# Fitting a minibinder to a YkgJ family protein

A binder that covers a charged side chain or a backbone polar group strips away its water and must offer something in return. That is the problem posed by this site on a YkgJ family cysteine cluster protein from Planctomycetota, where exposed loops, aromatic rings and charged helical surfaces lie close together. Every structure and binding effect here is inferred by computation, not observed.

The target sequence: MMFSWSDYHPGLSSCRAMLKEVAALYRRLDEAVAACDQAAPCRACGNCCDFEAFGHRLYITTPELLYFAHHVGRPLKPMTDGVCPYRIDGRCSIYPRRFVGCRIFQCGGSAAAQSDLTEATLKQLKHLCRQFRVPYYYMDLKTALNSP

The starting binder, 91 residues long: MSEKRRISKEEVKLALKHQKRYLKDPKNAKKIMNDFQDDLMKELIKQGQPEKMQVTGMTHIKMIKTVPLKDVEKAAKRGITMEEADRLLSQ

Each trial makes two swaps in the parent, the best design so far. Swapped residues always belong to the binder, and the residues they contact belong to the target.

## The central helix and its neighbours

The first trial pairs V55M with K62V, both in binder helix 3. V55 rests against target S115, T118 and E119, while K62 grazes Q106 and C107. The variant's predicted affinity stays level with the parent's, so the parent stays. M55 covers the same residues without valine's backbone hydrogen bond to S115, and V62 has no lasting contact. The longer side chain apparently finds nothing new.

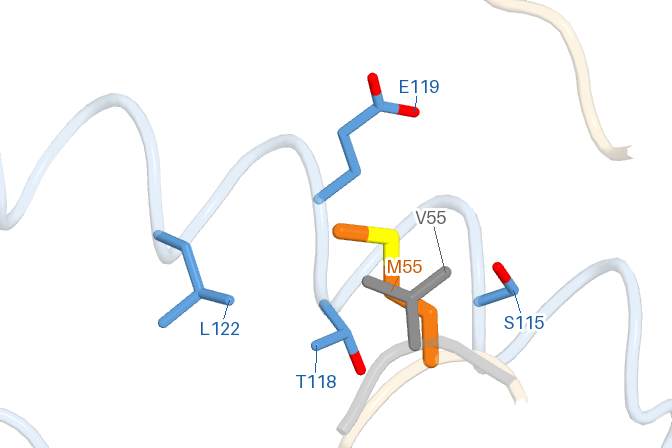
V55M beside target S115, T118, E119 and L122, with the old side chain gray, the new one orange and target residues blue. Each close-up shows one of several predicted models, with close polar atoms joined by dashes; only those that persist from model to model count as bonds in the text.

Next come M41F in helix 2 and M82L in helix 5. M41 lies against target Y59, and M82 against A111, A112 and S115. The modelled complex is about equally stable, and neither swap is kept. F41 also reaches Y138, but L82 only brushes S115, and binder D86 loses its hydrogen bond to target S110. Gain and loss may cancel.

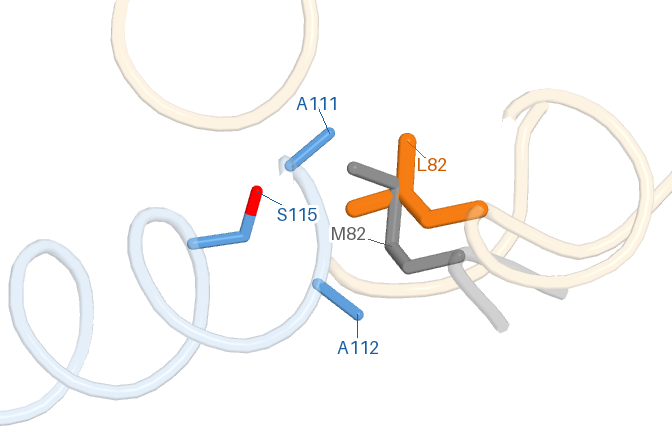
M82L near target A111, A112 and S115.

Q54W and M58Y put aromatic rings on helix 3. Q54 hydrogen-bonds to the backbone of target Y59 and also contacts T118 and Y138, while M58 touches H56 and F105. This variant is predicted to bind about equally, leaving the parent unchanged. W54 spreads across target H56, R57, L58, G101 and F105, and Y58 adds F54. The extra burial may only repay the lost hydrogen bonds.

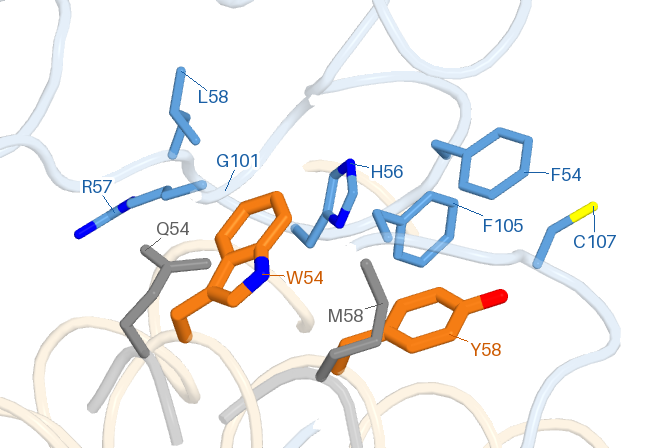
Q54W and M58Y among target F54, H56, R57, L58, G101 and F105.

## The loop around target R57

M33W and N34D alter helix 2, where M33 skims target G55 and N34 hydrogen-bonds to R57. Predicted affinity rises above the parent's, and this variant becomes the new parent. W33 settles against G55, and D34 forms a salt bridge with R57. Glycine leaves backbone exposed for a flat ring to cover, and aspartate complements arginine's charge, so either swap could be responsible.

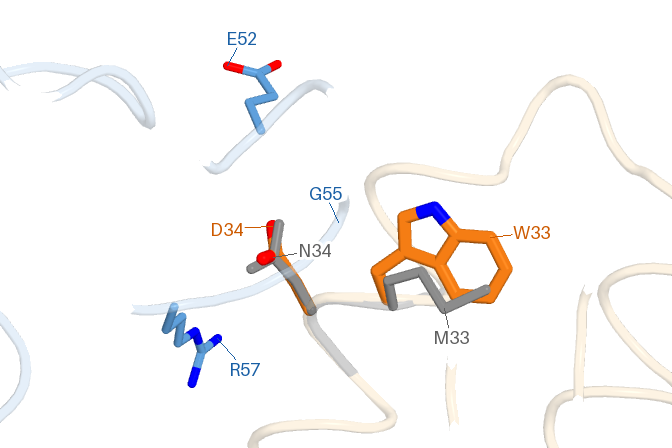
N34D and M33W facing target E52, G55 and R57.

## Along the target helix

M58R replaces the methionine against target H56 and F105. With it comes D86I, removing an aspartate that hydrogen-bonds to S110 and the backbone of A111 and A112. The computed complex is less stable, and both swaps are dropped. R58 loses F105, and I86 merely touches A112. Aspartate probably caps the start of this target helix by accepting hydrogen bonds from free backbone NH groups, which isoleucine's side chain cannot do.

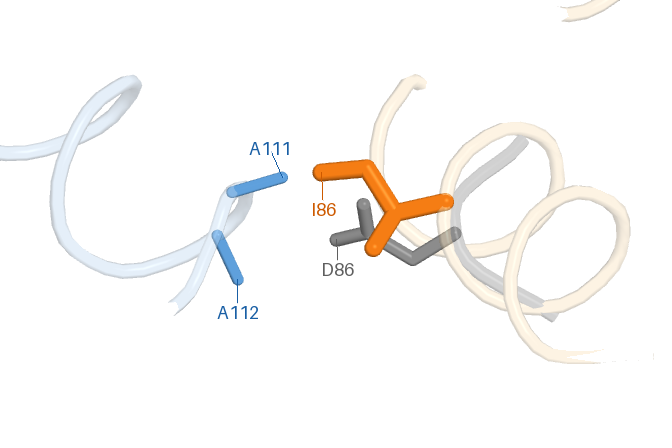
D86I near target A111 and A112, with the old binder laid onto the new pose.

The next trial combines K4R, in the binder's N-terminal loop, with I61K in helix 3. K4 forms a salt bridge with target E119, and I61 lightly touches F54 and G55. The variant is predicted to bind far worse and is discarded. R4 holds no contact despite keeping the charge, while K61 lies against G55. The lost bridge and a charge pressed against the loop could both be costly.

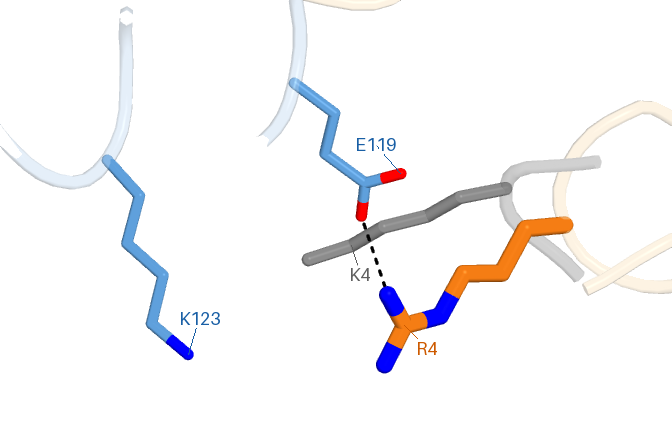
K4R near target E119 and K123.

E51H, in helix 3, arrives with D86T. E51 forms a salt bridge with target K126, hydrogen-bonds to Y136 and lies against L122 and Y138, while D86 holds the S110 to A112 stretch. Predicted affinity sinks far below the parent's. H51 touches only E119, and T86 loses hold of the target. Two polar networks vanish together, so the damage cannot be assigned to just one.

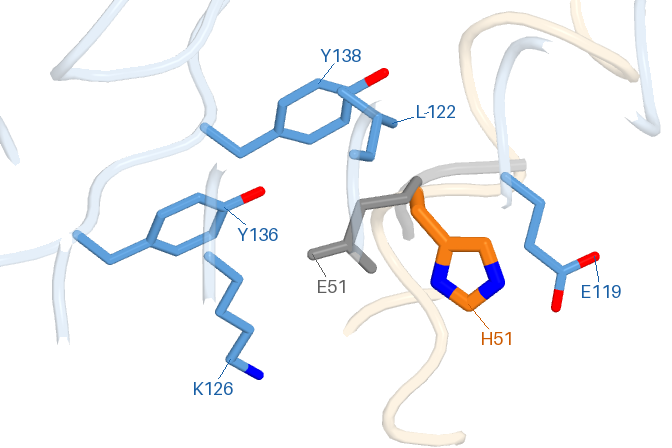
E51H with target E119, L122, K126, Y136 and Y138.

M82V and D86Q both change helix 5, where M82 now touches target A112 and S115, beside the hydrogen bonds from D86. The modelled complex is less stable, so the parent stands. V82 makes no lasting contact, and Q86 just grazes A111. Glutamine can accept hydrogen bonds, but is longer and uncharged, which suggests that polarity alone is not enough here.

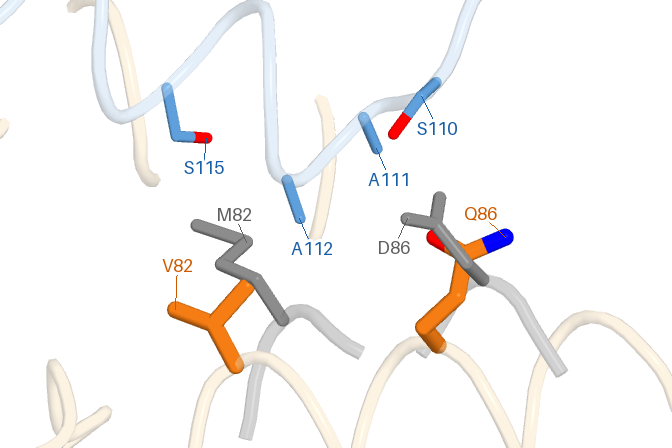
D86Q and M82V opposite target S110, A111, A112 and S115.

M82L returns, now with T59V in helix 3. T59 is in faint contact with target A111, and M82 sits against A112 and S115. The variant is predicted to bind better and takes over as parent. L82 covers A111 and A112, V59 still only skims A111, and binder I61 gains contact with target H56. Nonpolar side chains plausibly suit these alanines, though M82L brought no gain with M41F, so its partner or the changed parent may matter.

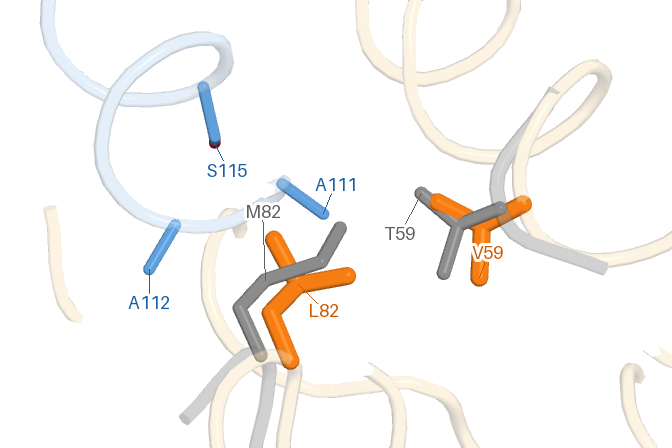
M82L and T59V near target A111, A112 and S115.

## Helix 3 and the surfaces it spans

Q54W is tried with I61N. In this parent, Q54 hydrogen-bonds to the backbone of target R57 and Y59, and I61 touches H56. Predicted affinity falls below the parent's, and the pair is dropped. W54 again spreads widely, and hydrogen-bonds to the G101 backbone, while N61 bonds to the G55 backbone. However, binder W33 and Q37 lose their hold on target G55, so the new contacts may displace useful ones.

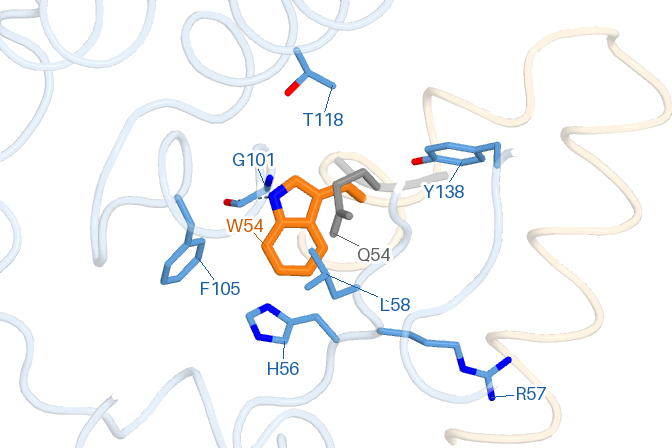
Q54W among target H56, R57, L58, G101, F105 and Y138.

M58Y and V59I enlarge two neighbours, the methionine against target H56 and F105 and the valine at the edge of A111. The computed complex is less stable, and neither swap survives. Y58 keeps the same partners and I59 meets A111 more fully, but binder W33 and Q37 again let go of target G55. Added bulk may shift how the binder sits.

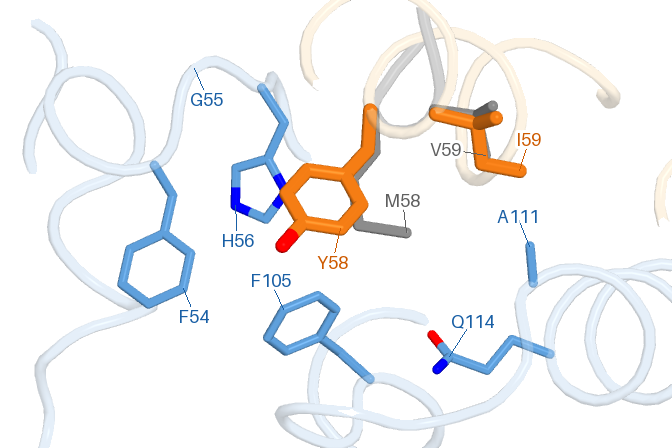
M58Y and V59I with target F54, G55, H56, F105, A111 and Q114.

E51K reverses the charge facing target K126 and Y136, while L82F enlarges the leucine on A111 and A112. This variant is predicted to bind worse, so the parent remains. K51 trades its old partners for a salt bridge with E119, and F82 adds S115. The new bridge probably fails to replace the network that glutamate held.

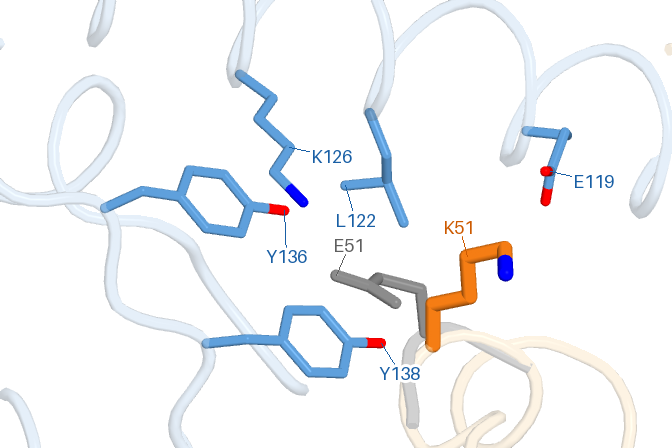
E51K with target E119, L122, K126, Y136 and Y138.

Q54E and L82D introduce acids where glutamine bonds to the backbone of target R57 and Y59 and leucine covers A111 and A112. Predicted affinity drops far below the parent's. E54 retains only L58, and D82 only A112. Glutamate lacks glutamine's hydrogen-bond donor, and alanines offer aspartate no countercharge, so both probably give up water for little return.

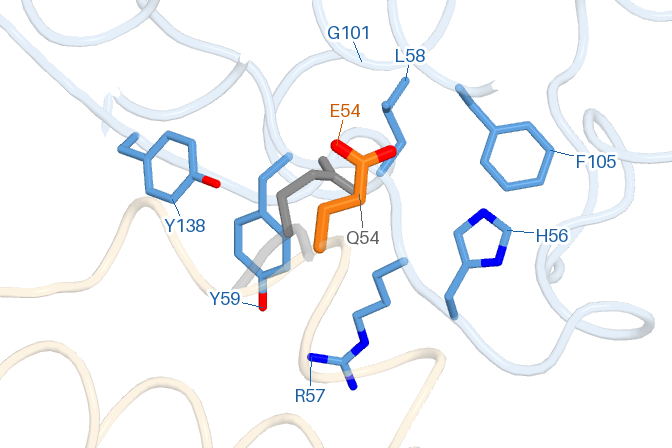
Q54E among target H56, R57, L58, Y59 and Y138.

## Target Y59 and the flanking charges

F36L and M53A shrink two side chains. F36, in helix 2, has no lasting target contact, and M53, in helix 3, leans on target Y59. The modelled complex is more stable, making this the new parent. A53 still touches Y59, and L36 stays off the target. The contacts do not explain the gain, as some hydrogen bonds to target R57 even disappear.

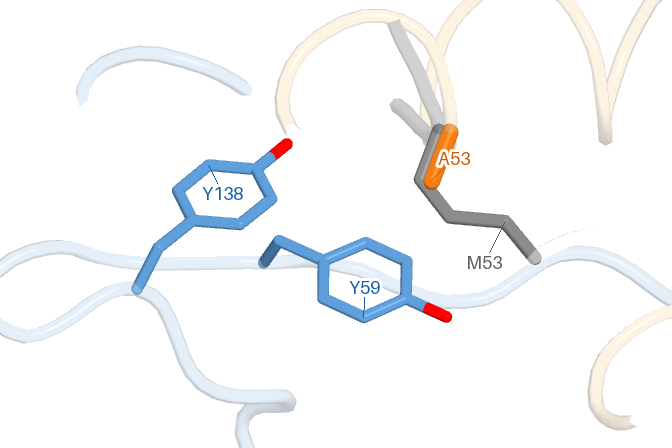
M53A beside target Y59 and Y138.

R5Y changes the N-terminal arginine that touches target A112 and forms a salt bridge with D116. It comes with E51K, at the glutamate paired with K126. The variant is predicted to bind far worse and is set aside. Y5 only brushes S115, and K51 touches E119 without a bridge. Losing both charge pairs is the likely cause.

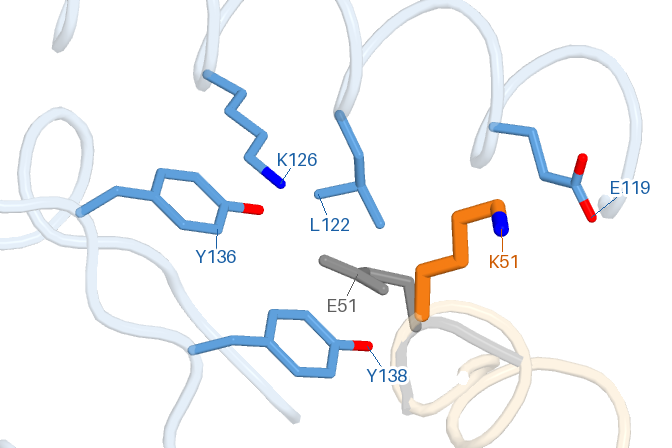
E51K near target E119, L122, K126, Y136 and Y138.

M41R replaces the methionine against target Y59 and Y138, and L82F again alters the contact with A111 and A112. Predicted affinity stays level, so the parent is retained. R41 keeps Y59 and hydrogen-bonds to the Y138 backbone, while F82 extends to S115. Both positions seem tolerant, which hints that E51K drove the earlier loss alongside L82F.

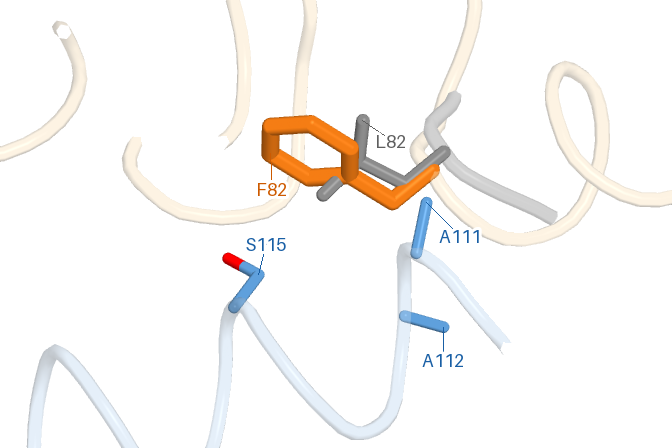
L82F against target A111, A112 and S115.

W33M restores the original residue over target G55, and A53L enlarges the alanine against Y59. The computed complex is less stable, and the swaps are dropped. M33 hardly reaches G55, L53 finds no additional partner, and binder K30 loses its salt bridge to target E52. This fits a preference for a ring at 33, a small residue at 53, or both.

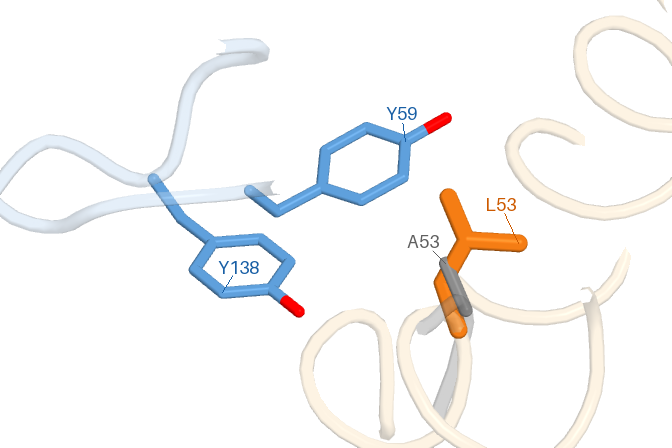
A53L beside target Y59 and Y138.

R5E reverses the charge paired with target D116, while L82V shortens the side chain on A111 and A112. The variant is predicted to bind far worse. E5 loses contact, and binder K4 leaves target E119, whereas V82 keeps both alanines. Repulsion from the acidic target helix is a plausible cause, though valine may contribute.

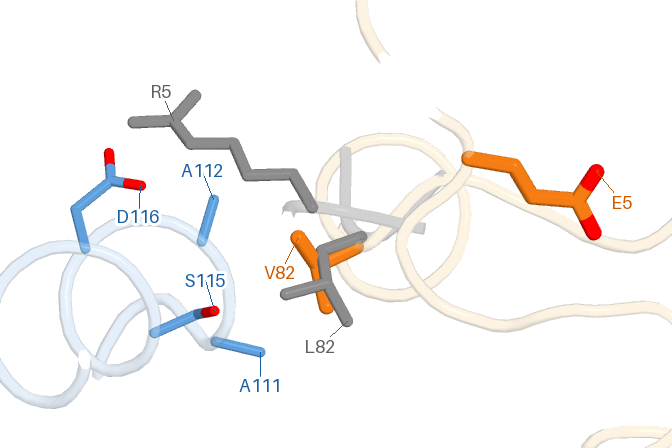
L82V and R5E near target A111, A112, S115 and D116.

## The assembled interface

The best design carries M33W, N34D, F36L, M53A, T59V and M82L. It is predicted to bind far better than the starting binder, with a confidently modelled interface.

Its sequence: MSEKRRISKEEVKLALKHQKRYLKDPKNAKKIWDDLQDDLMKELIKQGQPEKAQVTGMVHIKMIKTVPLKDVEKAAKRGITLEEADRLLSQ

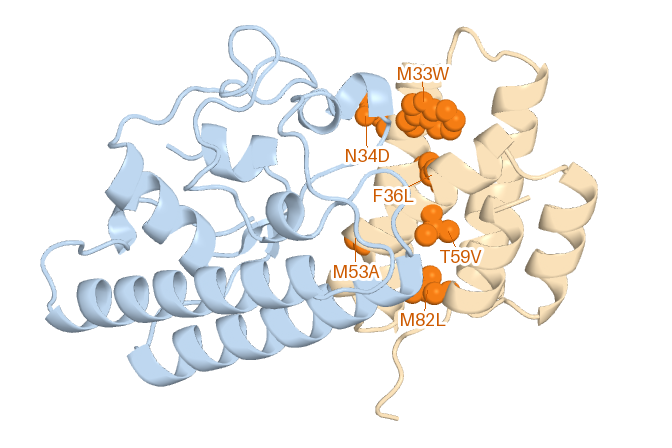
The final complex, with the target pale blue, the binder pale orange and side chains that differ from the start as orange spheres.

## What this target wants

Because swaps came in pairs, each position's preference is an inference. The predictions favor matched charges: binder K4 and R5 facing target E119 and D116, acidic D34 and D38 at target R57, and binder E51 engaging target K126 and Y136. They also favor binder D86 at the start of the target helix and a neutral amide, Q54, against the backbone of target Y59.

Among nonpolar contacts, the predictions favor binder W33 over target G55, small A53 against target Y59, M58 on target F105, and V59 and L82 by the target's alanines. Binder position 41 appears tolerant. They disfavor charge reversals at binder positions 5 and 51, acids at 54 and 82, polar replacements for I61, and giving up D86. Extra bulk on helix 3 brings no predicted gain, even when it touches more of the target.